Student: The target is elongation factor Ts from an Actinomycetes bacterium: MIDGYSHPPANKLGVLVQVRGGSDEIARKLAMHIAASPATRWIGREDVPEDVVTAEREIYTNSDEVQSKPEQAREKIVEGMLNKRFFAEQVLVDQPWIHETSKSVGEVLGEQGAEVLEFERLQLG

The starting minibinder is: SERRERLERLLRLLESAKGPEAVERLRIIRRYLRRPRPETIQAAFFVFNEDRPPLLLILRVRDSREAVREAERLVREIRRELGGRVRIELELAR

A model of the two together, with the target as the first chain:
Amino acid sequence: MIDGYSHPPANKLGVLVQVRGGSDEIARKLAMHIAASPATRWIGREDVPEDVVTAEREIYTNSDEVQSKPEQAREKIVEGMLNKRFFAEQVLVDQPWIHETSKSVGEVLGEQGAEVLEFERLQLG
Amino acid sequence: SERRERLERLLRLLESAKGPEAVERLRIIRRYLRRPRPETIQAAFFVFNEDRPPLLLILRVRDSREAVREAERLVREIRRELGGRVRIELELAR
């Protein structure tokens, strides 16, 4: 087989992660989680630009699902949708932990005193 | 060159966060990871922990005796060059 020409999208995956605290085992599991989670864009909610959150909230607010509800209930419903459909998908600490999906990544890291400082997914070549 | 540009941005960020020695270790390891046959190393995980320095490198290796032997040779070479600056673990792909 000649180098790379027949398999470019299936090439080696690299994951870089920088952590503070926690055990080696939690750091290993975190790296595996990041590898399995290609939709991740941010580490924490504070890293998401406000205009991105506002735009997403508007989409949910204007949806037929939300508009069919009593006006007093809409804000709470929209925040729930934002949590489930946006934050839990694209923000690392809000994602379900792939090793035990009843917990979020943030909950698991917090139990271990661990913090993610940086991460990146890259193709090794 | 698009992949090269993404890698260079990542290296600059890593240098800013961890210094030039961390960048050097990543460059050296990446050079070694290009040597084995493409399917041997399926993923590499670079874990930089501020509290525990050496770099933790985890290699996901194809589940075959040939791939494991090739990966073990690679690990010995990386350890010879980097010594205690890296800790290397192998895991078999599922």

Tutor: Every structure here, and every gain, loss or tie, is a computational estimate rather than a measurement.

Student: In the first trial, does F48M/E50K/R60Y improve or worsen predicted binding?

Tutor: It worsens it. Binder M48 loses phenylalanine's packing on target L16, and K50 replaces a salt bridge to target R20 with a like charge. Y60 only grazes the target, and the pose shifts. Repulsion plausibly contributes, but no swap is isolated.

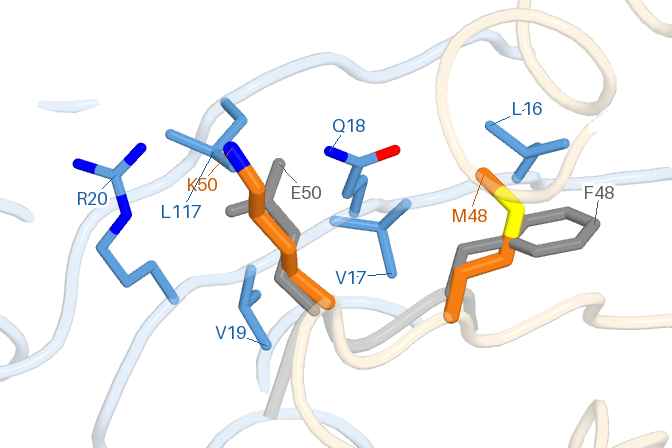
F48M and E50K near target L16, Q18 and R20, with old side chains gray, new ones orange and target residues blue. The close-ups each come from a single predicted structure, whose polar contacts are dashed; some don't hold up in repeat predictions, and the text doesn't count them.

Student: Is R3V/Q42A/F46I likely to gain or lose affinity?

Tutor: Likely to lose it. Binder V3 gains packing on target Q123 and L124, and A42 keeps its backbone bond. On the same strand, I46 gives up phenylalanine's packing on target L16 and L124, which may outweigh the gain.

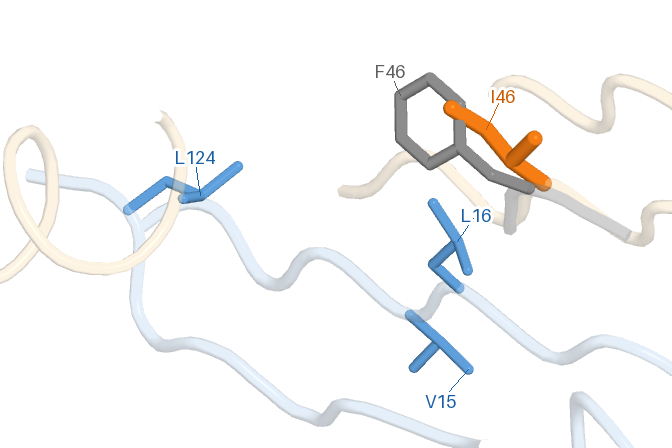
F46I with target V15, L16 and L124.

Student: Which way does predicted binding move with L33W?

Tutor: Downward. In the binder's second helix, position 33 loses its backbone hydrogen bond to target K12, and tryptophan merely brushes target L124. The pose shifts, suggesting the ring is hard to accommodate.

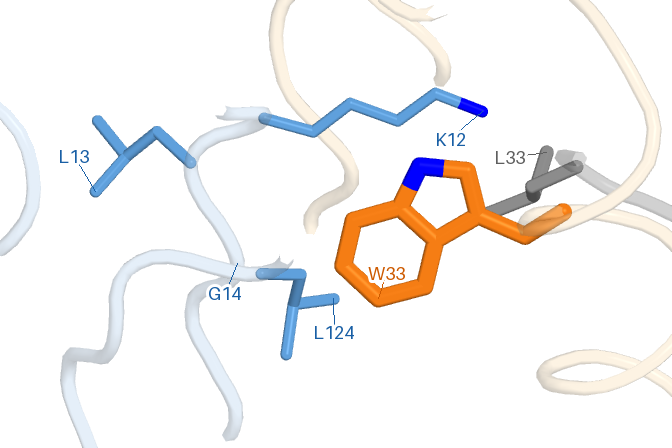
L33W with target K12, L13, G14 and L124.

Student: True or false: R52Y is predicted to bind less tightly than the template, our best design so far.

Tutor: True. This binder loop residue still bonds to the backbone of target G22, but trades its salt bridge with target D24 for packing on S23 and D24. Charge pairing seems worth more here.

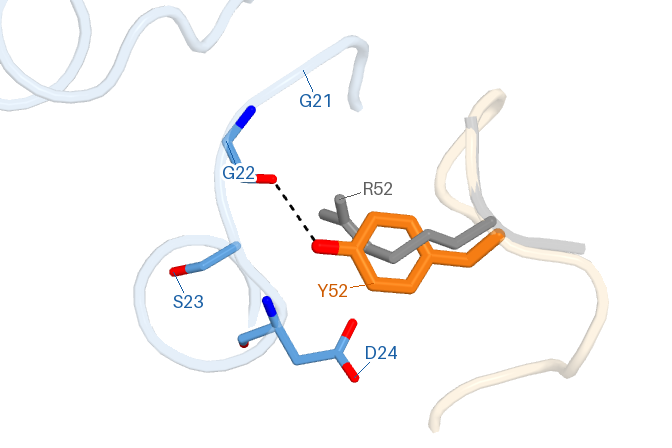
R52Y with target G22, S23 and D24.

Student: Does V47I help or hurt?

Tutor: It improves predicted binding and becomes the template. Valine, on the binder's first strand, packs on target V17; isoleucine also reaches A27 and A31 in the target's helix. The extra methyl probably fills hydrophobic space, although binder N49 loses a hydrogen bond.

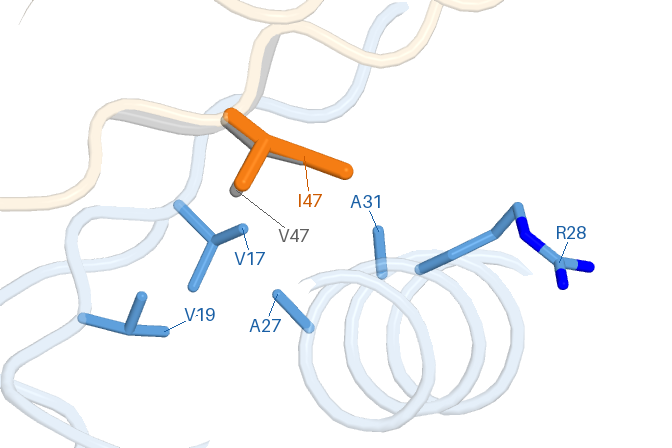
V47I with target V17, A27 and A31.

Student: Would I41Q/A43W/F46Y gain or lose affinity?

Tutor: It is predicted to lose a great deal. In the template, binder I41 packs on target K12, A43 lies near target L13, and F46 packs on target L16 and L124. The variant has no reliable pose, so crowding or added polarity along this stretch is only a guess.

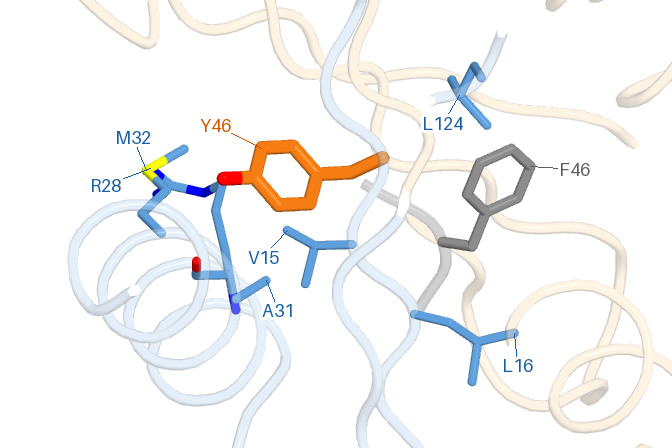
F46Y, with the variant laid onto the earlier pose, near target V15, L16 and L124.

Student: What direction does R52E take?

Tutor: Predicted binding deteriorates. Binder R52's links to target G22 and D24 vanish, and glutamate finds no lasting partner. As with tyrosine, removing the positive charge opposite D24 appears costly.

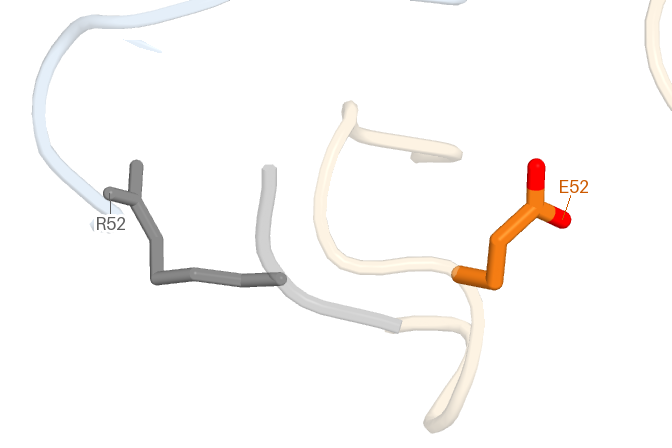
R52E, with the old binder laid onto the new pose and no target residue close enough to draw.

Student: True or false: E50G weakens predicted binding.

Tutor: True. In the binder's loop, glycine keeps the backbone bond to target V19 but loses the salt bridge to target R20 and the packing on L117. The side chain apparently matters, and glycine may also loosen the loop.

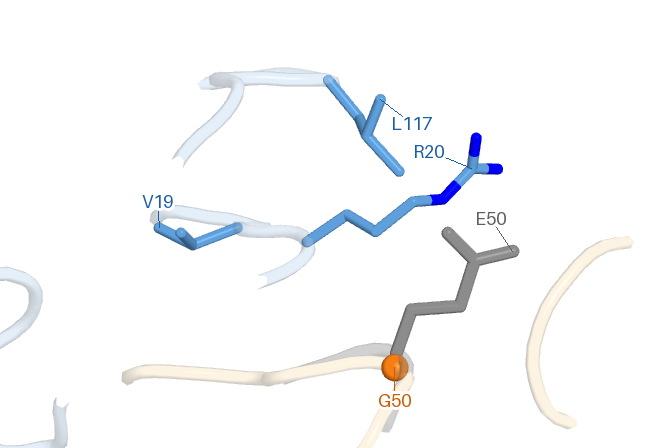
E50G with target V19, R20 and L117.

Student: Is L10F better or worse for binding?

Tutor: Better, by prediction, and it joins the template. From the binder's first helix, leucine packs on target L16, E120 and L122. Phenylalanine leaves L122 but adds V17, E118 and F119. A broad ring seems to suit this sheet surface, even though binder F46 and F48 lose some packing.

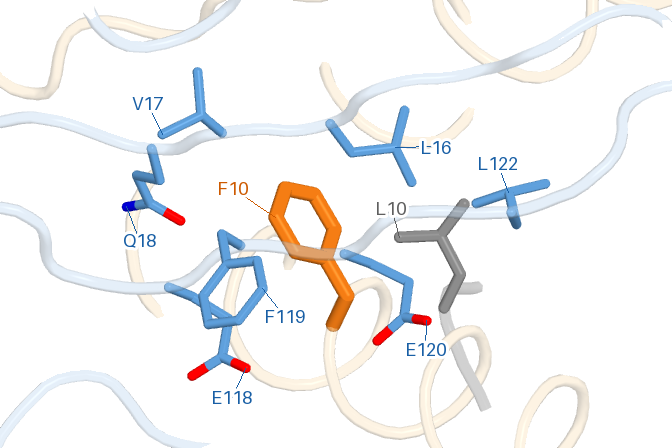
L10F with target L16, V17, E118, F119, E120 and L122.

Student: How is affinity likely to respond to F46I alone?

Tutor: It is likely to fall. Binder I46 keeps the backbone bonds to target V15 and V17 and the packing on L16, so its own contacts don't explain this. Elsewhere, binder A43 and I58 lose contact with target L13 and M32, respectively; perhaps the ring helps seat the sheet.

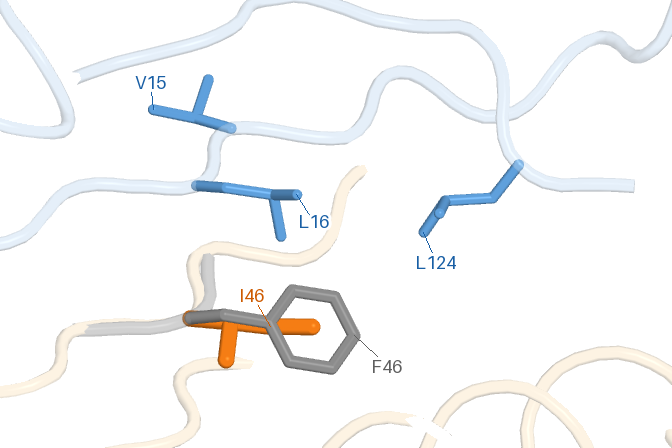
F46I with target V15, L16 and L124.

Student: Does R62Y move binding up or down?

Tutor: There is no real predicted change. Neither residue at this binder loop position holds a contact with the target. Binder F10 and L14 gain packing on target Q18, but the template stays.

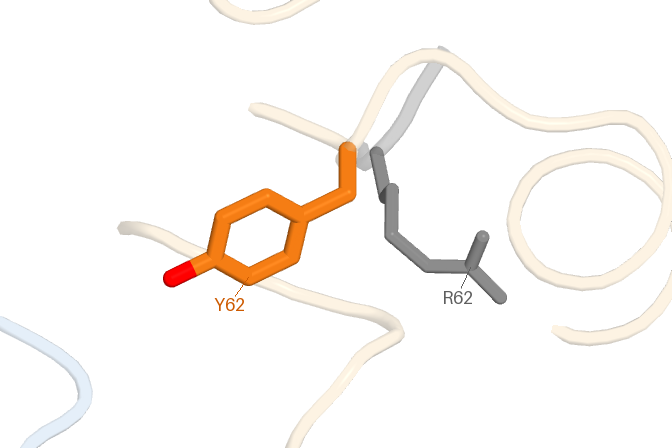
R62Y, with no target residue near enough to draw.

Student: True or false: L13R/I41L/P54R binds less tightly than the template.

Tutor: False; it is predicted to bind more tightly, and all three swaps carry forward. Binder L13 packs on target E118, while arginine also reaches Q18 and L117, despite the like charge of target R20 nearby. Binder L41 still packs on target K12, and R54 makes no persistent contact. Binder F10 and R34 gain hydrogen bonds to target Q18 and K12, respectively. Arginine's reach may help, but the credit belongs to the set.

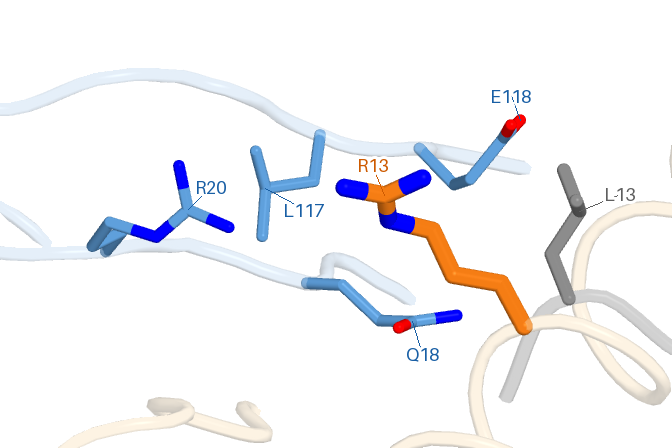
L13R with target Q18, R20, L117 and E118.

Student: Does A43E improve or worsen things?

Tutor: Neither; predicted binding looks neutral, so alanine stays. It packs on target L13, whereas glutamate only skims L13 and A35. Binder E91 meanwhile trades packing on target M32 for a salt bridge to R28, so the changes may cancel.

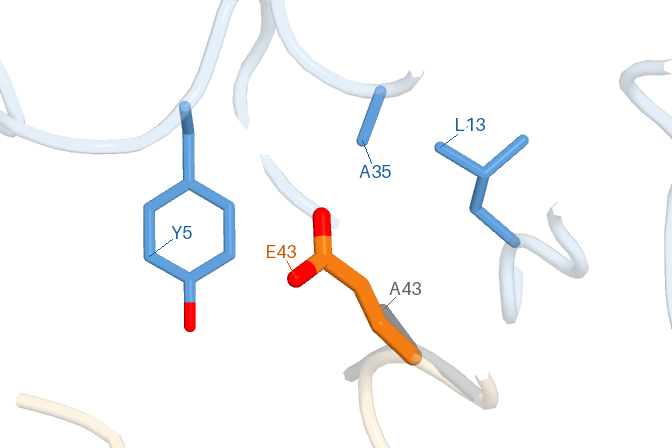
A43E with target Y5, L13 and A35.

Student: Should E91D gain or lose affinity?

Tutor: The prediction is a loss. On the binder's third strand, aspartate keeps the packing on target M32 and adds a salt bridge to R28, which doesn't explain a decline. The cost may lie in the binder's first helix, where E2, R9 and F10 lose polar bonds, although R13 gains one.

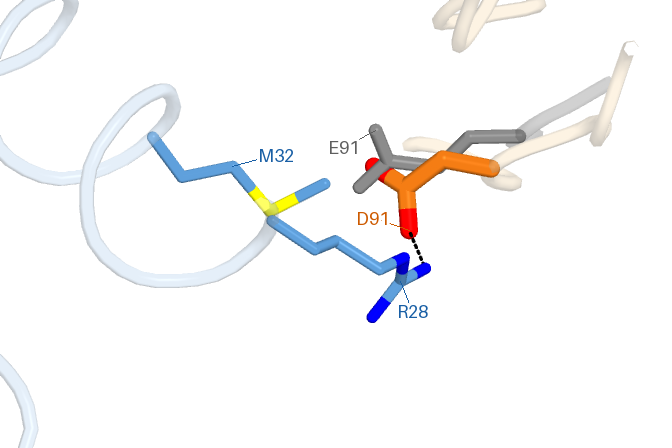
E91D with target R28 and M32.

Student: In which direction does L7A shift binding?

Tutor: Neither, in the model, and leucine stays. This binder helix position goes from packing on target E120 to hardly reaching it, suggesting a dispensable contact.

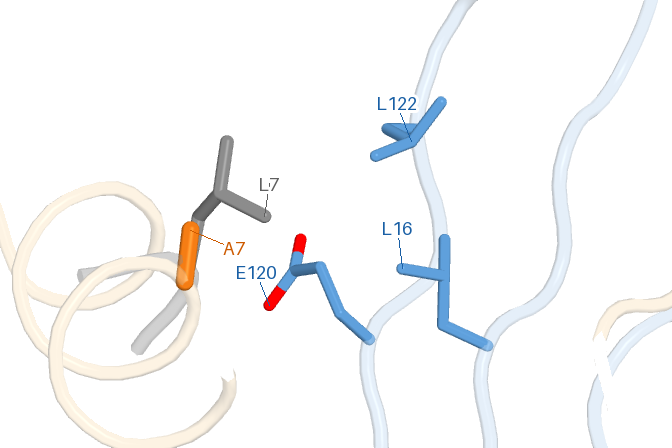
L7A with target L16, E120 and L122.

Student: True or false: E2S/P36L/A44I lowers predicted affinity.

Tutor: True. Binder S2 loses the salt bridge to target R41, and L36 loses the backbone hydrogen bond to target K12. Binder I44 keeps its strand pairing with target L13 and V15. Other first-helix contacts also disappear, and the blame cannot be apportioned.

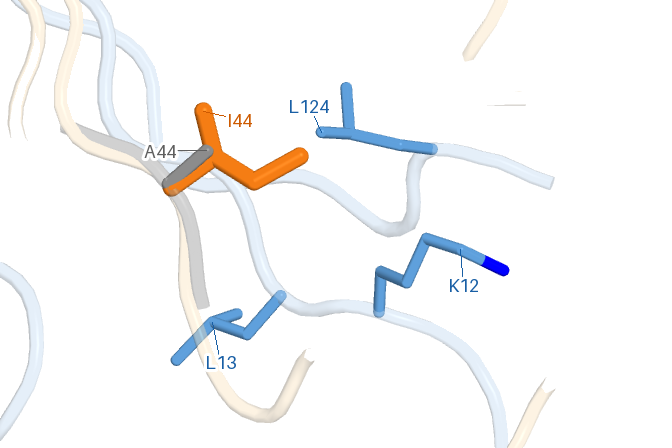
A44I with target K12, L13 and L124.

Student: Which design is best overall?

Tutor: The one carrying L10F/L13R/I41L/V47I/P54R, predicted to bind far better than the start, with a confidently modelled interface: SERRERLERFLRRLESAKGPEAVERLRIIRRYLRRPRPETLQAAFFIFNEDRPRLLLILRVRDSREAVREAERLVREIRRELGGRVRIELELAR

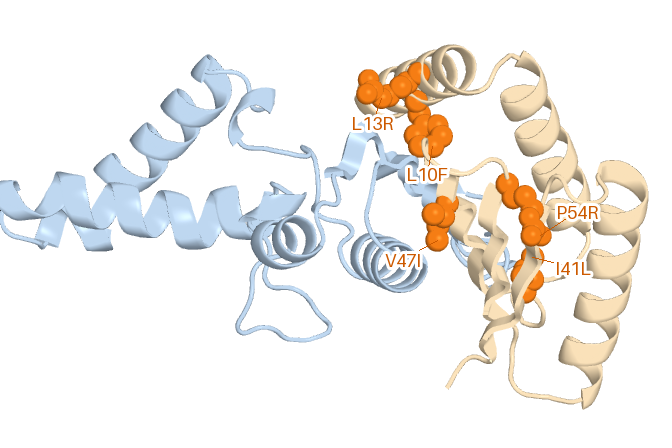
The whole final complex, target pale blue and binder pale orange, with side chains that differ from the start as orange spheres.

Student: What does this target want from a binder?

Tutor: The predictions favor a strand, binder residues 42 to 50, paired backbone to backbone with target L13 through V19. Its hydrophobic side chains include F45 against target V15 and M32, phenylalanine rather than isoleucine at 46, and isoleucine rather than valine at 47. From the binder's helix, they favor an aromatic ring at 10 over the target's sheet, and possibly a long arginine at 13.

In the loop, they favor binder E50 opposite target R20 and binder R52 opposite target D24. They argue against removing or reversing those charges, tryptophan at binder 33, shortening binder E91, and the combination I41Q/A43W/F46Y. Binder positions 7, 43 and 62 tolerate alanine, glutamate and tyrosine, respectively, without predicted benefit.